# Side-chain swaps in a minibinder against an HxlR family regulator

A glutamate sits on one of the target's helices, its negative charge right beside a patch of leucines and alanines. The rest of the site includes a histidine, a short loop and neighboring strands. The target is an HxlR family transcriptional regulator from Actinomycetes, and the binder is a 66-residue helical miniprotein. All structures and outcomes here are computer predictions, with nothing measured at the bench.

Target sequence: MDTDQVRGRWDATKGACPTRQVLGRIGDTWTMLVISTLEKHGTLRHGRLTSIIEGITQKMLTQTLRHLERDGIVQRDVVPTVPVTVSYTLTPLGLSLAAAVATMRTWAYDHMDEIATARDEYDAKL

Starting binder: SYSERMAKRVIAKSKELLKDMPKRPGENVLRAVEEEAEKAGKKGDEDLLIRILNFAKNSAENARDQ

Computed backbone of the complex, before any changes:
């Protein structure tokens, strides 16, 4: 078996393909923002993530971090201080994913004027 | 190659930047830097190497804020 066999293992057009769950999770806005924030700021505690990401609730951040930890994208560290300190850091896999996320974000920034024009034209036809 | 030498410099600089971080978060950041910089260097992806160095720099700066 070689690397081509490994690349052919997954097909997201198939309903049972496990990569669908990962792709759907990554497409979530909160997930992309958490990954980007950890890339930009490095290791952060839960409270810092909540303060940086406007609009995220504590519940949503906790759920997002749990999903990212389960997928091996984020590492949670418990430090035995009083009170206990918990920090989150991108793993190597997470840092690799953050680069892909940044590419998508740059595309959006570069094309928002074109998108806005298209929206205005569509809305004018209503 | 040039990019592989750049990757080694990124790793060395990152070790210096991260030396005062708490042990476990610092080790985790450095592991991510080492693995991803090596891959980026082999690919010749200099823009990614710059992003990886910034990740280490920002990690060190923000670790002091807890």
């Amino acid at each position: 078996m070689d690397t081509d066999q490994v690349r052919g293992r997954w097909d997201a057009t198939k309903g049972a393909c496990p990569t669908r769950q990962v792709l759907g999770r990554i497409g979530d806005t909160w997930t992309m923002l958490v990954i980007s924030t950890l890339e930009k700021h490095g290791t952060l505690r839960h409270g810092r993530l909540t303060s940086i990401i406007e609009g995220i609730t504590q519940k949503m951040l906790t759920q997002t971090l749990r999903h990212l930890e389960r997928d091996g994208i984020v590492q949670r560290d418990v430090v035995p201080t009083v009170p206990v300190t918990v920090s989150y850091t991108l793993t190597p896999l997470g840092l690799s994913l953050a680069a892909a996320v940044a590419t998508m974000r740059t595309w959006a920034y570069d094309h928002m004027d074109e998108i806005a024009t298209a929206r205005d034209e569509y809305d004018a036809k209503l | 190659s040039y990019s592989e030498r750049m990757a080694k410099r990124v790793i060395a600089k990152s070790k210096e930047l991260l030396k005062d971080m708490p042990k476990r978060p610092g080790e985790n950041v450095l592991r991510a830097v080492e693995e991803e910089a090596e891959k980026a260097g082999k690919k010749g992806d200099e823009d990614l190497l710059i992003r990886i160095l910034n990740f280490a720099k920002n990690s060190a700066e923000n670790a002091r804020d807890q």

The binder meets the target with its second and third helices. Each mutant is built on the running best, initially this starting design, and compared with it.

## Asn58→Arg

Asn58→Arg is predicted to leave the stability of the complex about unchanged. On the binder's third helix, Asn58 rests against target Lys40 and hydrogen bonds to its backbone. Arginine gives up that bond but lies along both Lys40 and His41, while binder Ser59 gains a bond to the backbone of target Thr43. The gains and losses seem to cancel, and the swap is not kept.

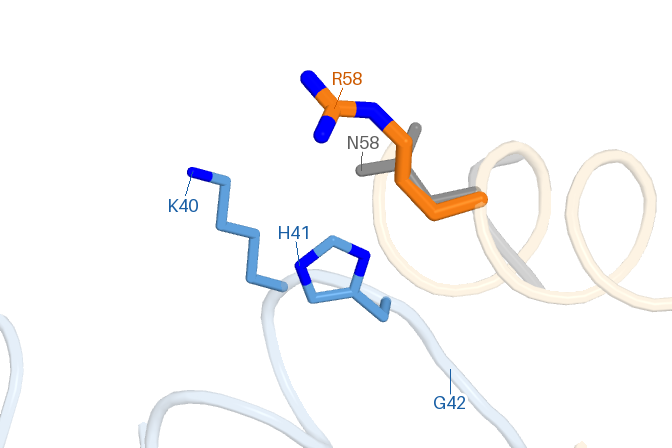
Asn58→Arg near target Lys40, His41 and Gly42, with the old side chain in gray, the new one in orange and target residues in blue. These views use one predicted model apiece and draw its polar contacts as dashes; the text goes by what most predictions agree on, which may be fewer bonds.

## Glu36→Val and Asn62→Leu

Together, Glu36→Val and Asn62→Leu are predicted to destabilize the complex. Glu36, on the second helix, lies against target Pro92, Leu95 and Ser96. Asn62, on the third, hydrogen bonds to both the side chain and backbone of target His41, which leucine's side chain cannot do. The mutant has no reliable docked position, and either swap could be responsible.

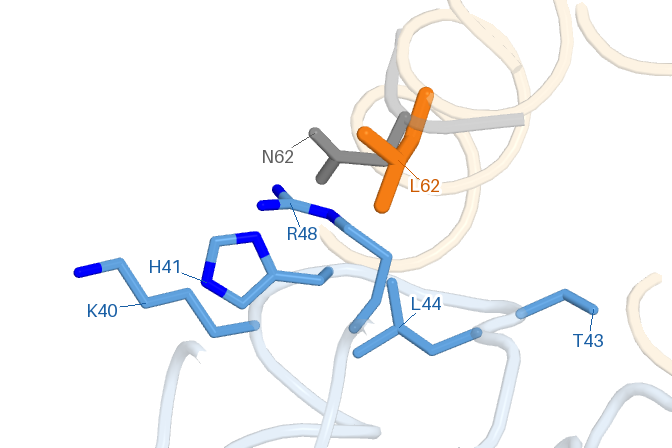
Asn62→Leu beside target Lys40, His41, Thr43 and Leu44.

## Asn62→Lys

Asn62→Lys alone is also predicted to destabilize the complex, leaving the binder's placement uncertain. Lysine can donate hydrogen bonds, but it is longer than asparagine and brings a positive charge near target Lys40 and Arg48. Taken with the leucine mutant, this suggests that the His41 loop prefers a short, neutral, polar partner.

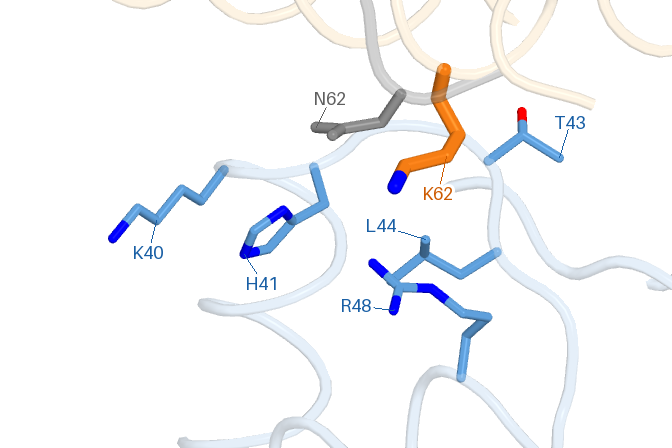
Asn62→Lys with target Lys40, His41, Thr43 and Arg48.

## Arg51→Val

The prediction for Arg51→Val is a less stable complex. Arg51 reaches from the binder's third helix to form a salt bridge with target Glu39, the glutamate beside the hydrophobic patch. Valine has neither the charge nor the reach for this, which may be why no convincing bound arrangement emerges.

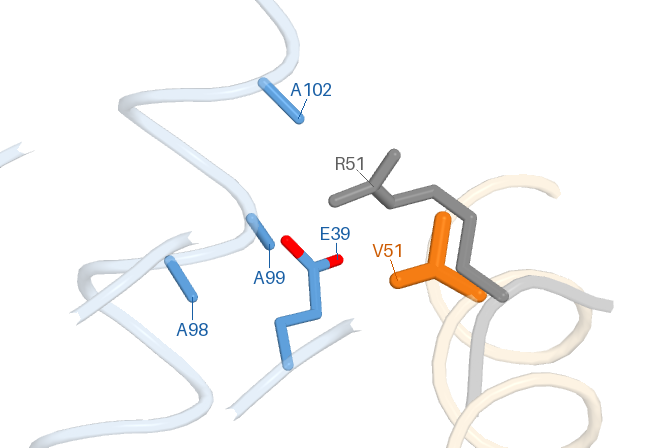
Arg51→Val near target Glu39, Ala98, Ala99 and Ala102.

## Ala32→Leu and Glu35→Tyr

Combining Ala32→Leu with Glu35→Tyr is predicted to destabilize the complex. Both original residues sit on the second helix and touch target Pro92. Larger side chains could crowd the proline and hold the helix away, but the docking is too uncertain to show this, and the two effects cannot be separated.

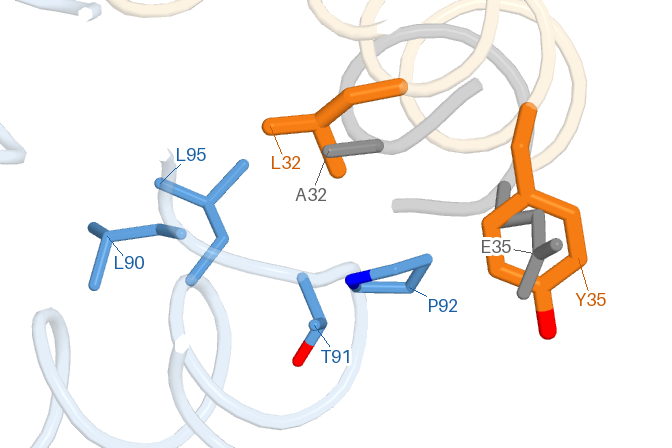
Ala32→Leu and Glu35→Tyr around target Leu90, Thr91, Pro92 and Leu95.

## Arg51→Ala

With Arg51→Ala, predicted stability falls and the binder has no dependable placement. Alanine is small and comfortable in a helix, so valine's branched shape is unlikely to be the whole explanation for the earlier result. Both swaps remove the salt bridge to target Glu39, the more plausible cause.

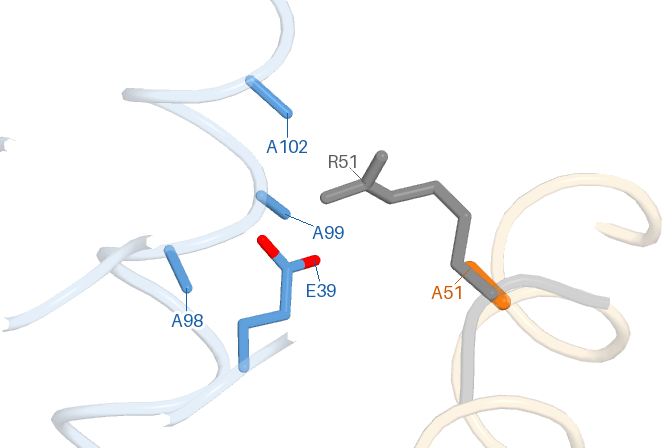
Arg51→Ala with target Glu39, Ala98, Ala99 and Ala102.

## Glu36→His and Arg51→Tyr

Glu36→His with Arg51→Tyr is expected to destabilize the complex. Tyrosine is long and can hydrogen bond, but offers target Glu39 no positive charge. Histidine puts a ring where Glu36 lay across target Pro92, Leu95 and Ser96. The binder's position is unresolved, and this pair alone cannot tell us which change matters more.

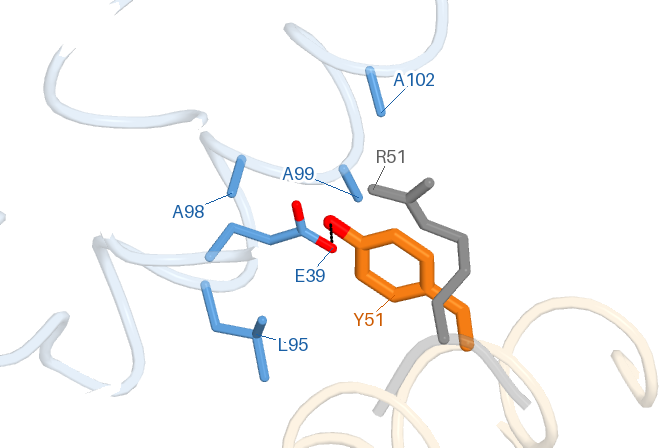
Arg51→Tyr beside target Glu39, Leu95 and Ala98.

## Ile52→Met

Ile52→Met makes little difference to predicted stability. Ile52, on the third helix, only grazes target Leu95, whereas the longer, flexible methionine settles against it. Binder Phe55 also picks up target Gly42. The extra contact brings no clear benefit, so isoleucine stays.

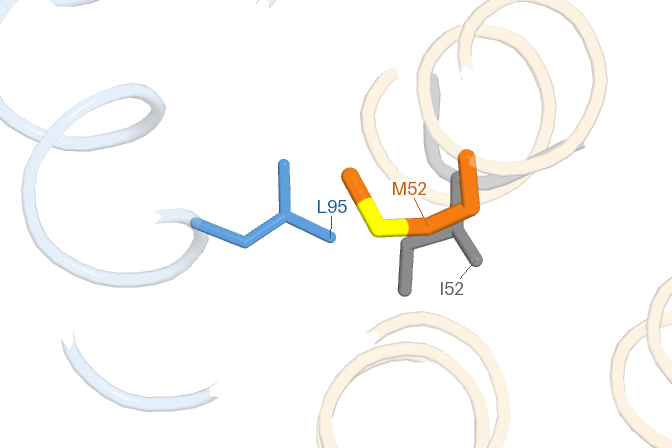
Ile52→Met next to target Leu95.

## Glu36→His

On its own, Glu36→His is predicted to destabilize the complex, again without a trustworthy docking. It could therefore account for the earlier double mutant even without Arg51→Tyr. Glutamate's slim, flexible chain may fit along target Pro92, Leu95 and Ser96 better than a ring or a branched valine, though its charge could also matter.

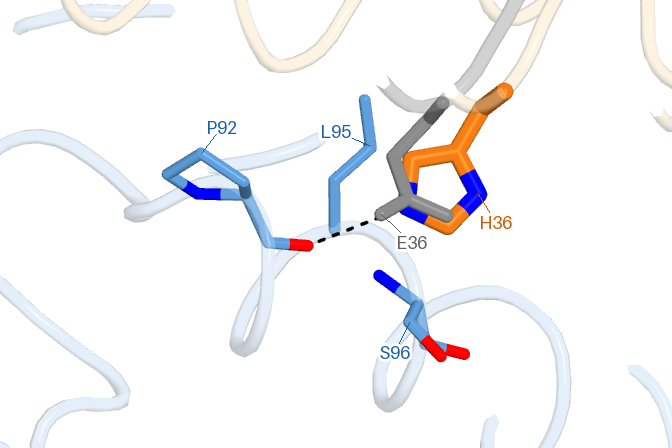
Glu36→His against target Pro92, Leu95 and Ser96.

## Glu35→Asn

Glu35→Asn comes out roughly neutral for predicted stability. Asparagine touches target Pro92 just as glutamate does, so this contact apparently needs neither the charge nor the full length. The swap is not carried forward.

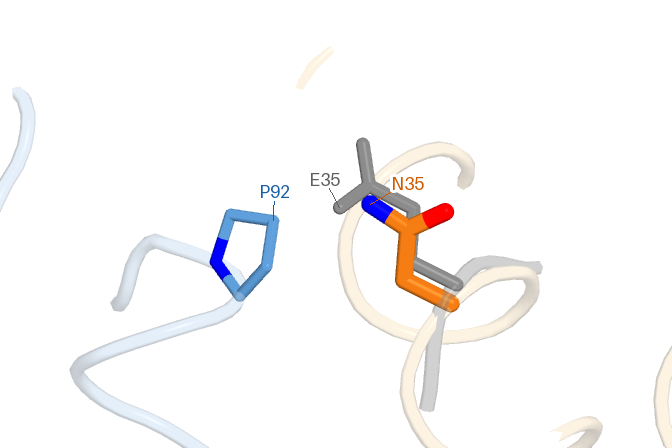
Glu35→Asn next to target Pro92.

## Phe55→Trp and Gln66→Ala

The pair Phe55→Trp and Gln66→Ala is predicted to destabilize the complex. Phe55, on the third helix, nestles among target Glu39, Leu90 and Leu95, while the terminal Gln66 only brushes target Leu44, Arg45 and Arg48. Tryptophan may be too large for the space, but with no reliable bound structure and both swaps present, that remains a guess.

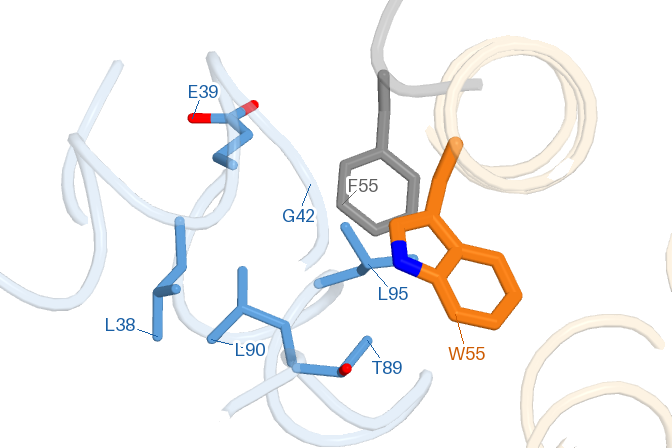
Phe55→Trp among target Leu38, Glu39, Gly42, Leu90 and Leu95.

## Ala32→Val and Phe55→Glu

Predicted stability also drops with Ala32→Val and Phe55→Glu, and the binder finds no clear seat. Glutamate replaces an aromatic ring with a negative charge beside target Glu39 and the leucines, a poor chemical match. Valine adds a branch against target Pro92 and is less suited to a helix than alanine. Either could contribute.

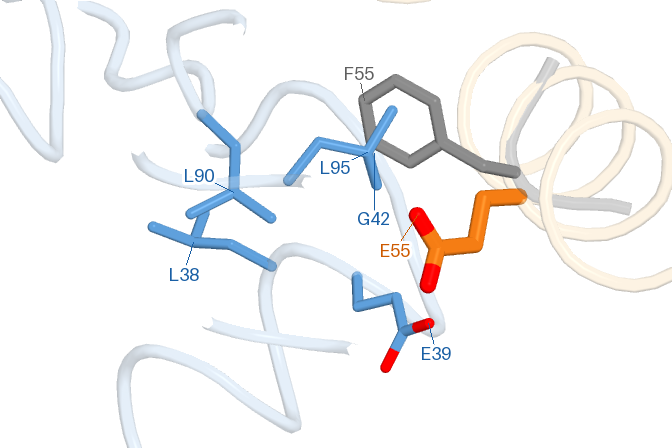
Phe55→Glu, laid onto the earlier design's pose, near target Glu39, Leu90 and Leu95.

## Ala32→Tyr and Glu36→Ser

Ala32→Tyr plus Glu36→Ser is predicted to destabilize the complex, with the docking left in doubt. Tyrosine needs much more room at target Pro92, and serine may be too short to reach target Leu95 and Ser96. Every larger residue tried at binder position 32 fares poorly, but always alongside another swap, so the case for alanine is only suggestive.

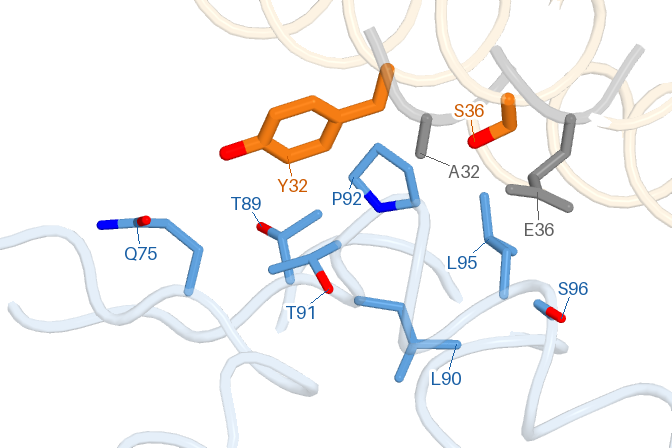
Ala32→Tyr and Glu36→Ser around target Leu90, Pro92, Leu95 and Ser96.

## Arg51→Lys and Ser59→Ala

Arg51→Lys with Ser59→Ala gives a complex predicted to be less stable, with no well-defined arrangement. Lysine keeps the charge facing target Glu39 but lacks arginine's reach and forked hydrogen-bonding group. Alanine removes a hydroxyl that sits lightly against target His41, Gly42 and Thr43. Charge alone may be insufficient at position 51, although the serine swap could equally be the cause.

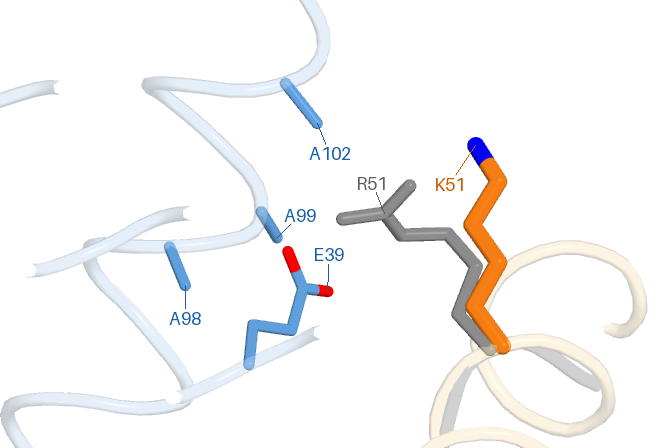
Arg51→Lys, laid onto the earlier design's pose, near target Glu39, Ala98, Ala99 and Ala102.

## Leu48→Trp

Leu48→Trp is predicted to stabilize the complex greatly and becomes the running best. Leu48, on the third helix, hardly reaches target Ala99. Tryptophan spreads across target Glu39, Leu95, Ala98 and Ala99. Alanines leave a shallow hydrophobic surface open, and the broad indole ring probably covers what leucine could not.

Other contacts shift as well. Binder Pro22 gains target Val79, Arg31 meets Pro92, and Pro25 moves from Thr43 to Asp77. Binder Glu36 loses Pro92, and Asn62 no longer presses against His41.

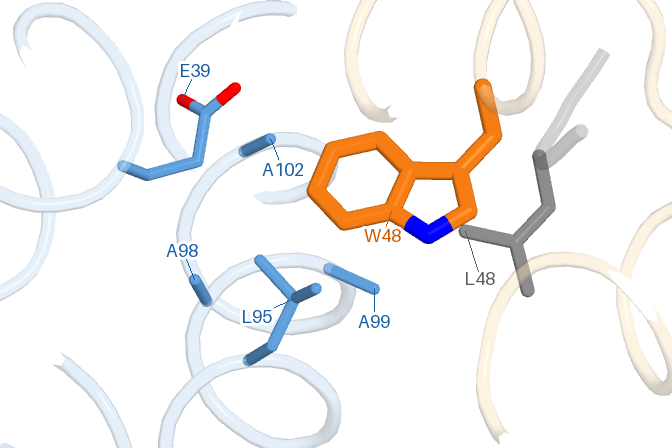
Leu48→Trp over target Glu39, Leu95, Ala98, Ala99 and Ala102.

## Tyr2→Pro and Lys57→Arg

Added to the tryptophan design, Tyr2→Pro and Lys57→Arg are predicted to stabilize the complex, and both join the running best. Neither position, on the first and third helices respectively, makes steady contact with the target before or after. Binder Arg24 gains a contact with target Gln75, but the contacts do not really explain the improvement. An effect on the binder's own fold is possible.

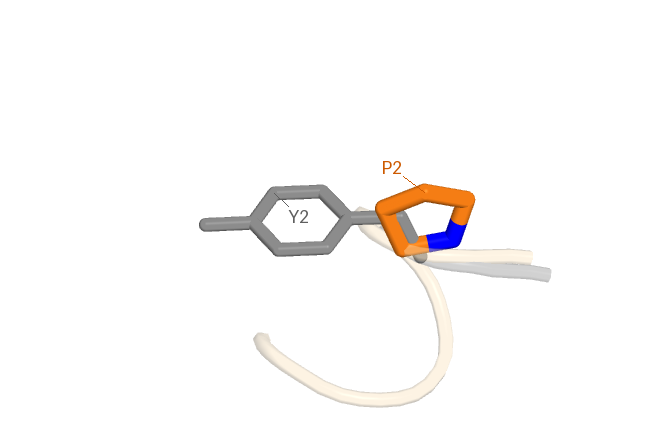
Tyr2→Pro, with no target residue close enough to be drawn.

## Arg31→Glu

Arg31→Glu is predicted to destabilize the complex. In the running best, Arg31 on the second helix touches target Pro92 only lightly, and glutamate actually sits more closely against it. Binder Phe55 gains target Leu38, while Arg24 loses target Gln75. These changes give no clear explanation, though reversing the charge beside binder Glu35 might unsettle the helix. Arginine stays.

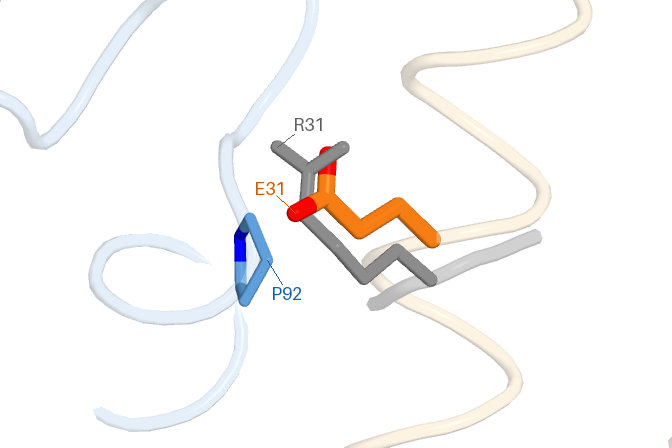
Arg31→Glu next to target Pro92.

## Pro25→Met and Gly41→Ala

Pro25→Met together with Gly41→Ala is predicted to stabilize the complex, making this the running best. On the second helix, Pro25 touches target Asp77, and methionine keeps that contact while reaching Thr43 too. Binder Ser59 gains a hydrogen bond to Thr43, and Gln66 gains one to target Ser87. Binder position 41 has no steady target contact either way, but alanine generally favors a helix more than glycine does. Both swaps could be helping.

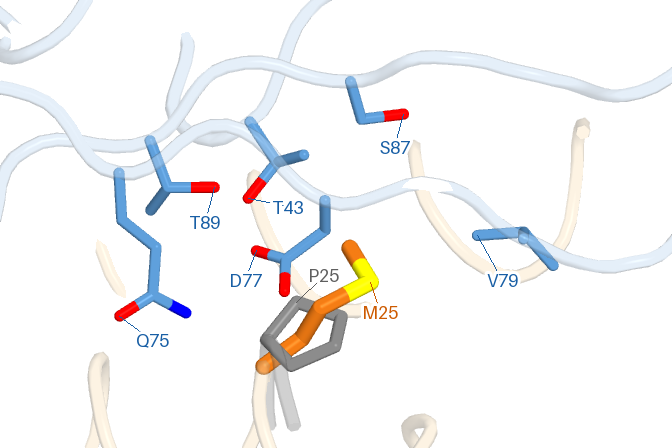
Pro25→Met among target Thr43, Gln75, Asp77 and Val79.

## Arg24→Thr and Trp48→Ile

Arg24→Thr with Trp48→Ile is predicted to destabilize the complex severely. Arg24, on the second helix, lies against target Gln75, hydrogen bonds to the Arg76 backbone and forms a salt bridge with Asp77. Threonine merely skims Asp77. Isoleucine, much like the original leucine, retains only a faint touch on target Ala99.

Binder Asn28 finds hydrogen bonds to target Gln75 and Asp77 but loses its bond to the Leu90 backbone. Binder Ala32 loses target Leu95, and binder Lys39 loses its bond to Ser96. Both ends of the interface are disrupted, so neither swap can take all the blame, and neither is kept.

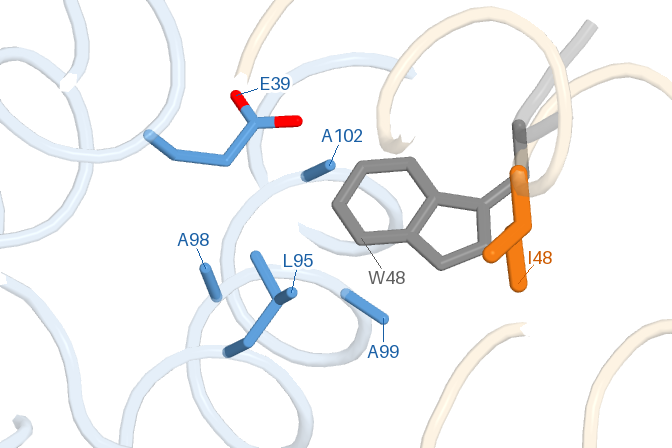
Trp48→Ile over target Glu39, Leu95, Ala98 and Ala99.

## The resulting design

The best design overall carries Tyr2→Pro, Pro25→Met, Gly41→Ala, Leu48→Trp and Lys57→Arg. It is predicted to form a far more stable complex than the starting binder, with a confidently modelled interface.

Final binder: SPSERMAKRVIAKSKELLKDMPKRMGENVLRAVEEEAEKAAKKGDEDWLIRILNFARNSAENARDQ

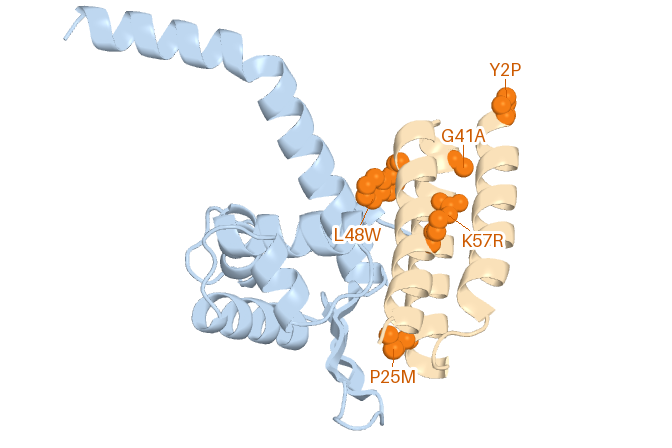
The whole final complex, with the target in pale blue, the binder in pale orange and side chains that differ from the start as orange spheres.

## What this target wants from a binder

Above all, the predictions favor a broad aromatic side chain at binder position 48, where tryptophan covers target Leu95, Ala98 and Ala99. Beside it, they favor Arg51 paired with target Glu39, even though target Arg105 is close, and Phe55 against target Leu38, Leu90 and Leu95.

Around this core, the favored design offers short polar side chains, Asn58, Ser59 and Asn62, to the target's Lys40 to Thr43 stretch. Its Arg24 pairs with target Asp77, Met25 spans Asp77 and Thr43, and Asn28 bonds to the Leu90 backbone. A small Ala32 and a flexible Glu36 lie along the target helix bearing Leu95. Of these, only Asn62 and Glu36 have support from single swaps, while Asn58 can give way to arginine at little predicted cost.

The predictions argue against smaller aliphatic residues at binder position 48, losing the charge at 51, lysine at 62, histidine at 36 and glutamate at 31. More tentatively, they discourage bulk at 32 and either a larger ring or an acid at 55.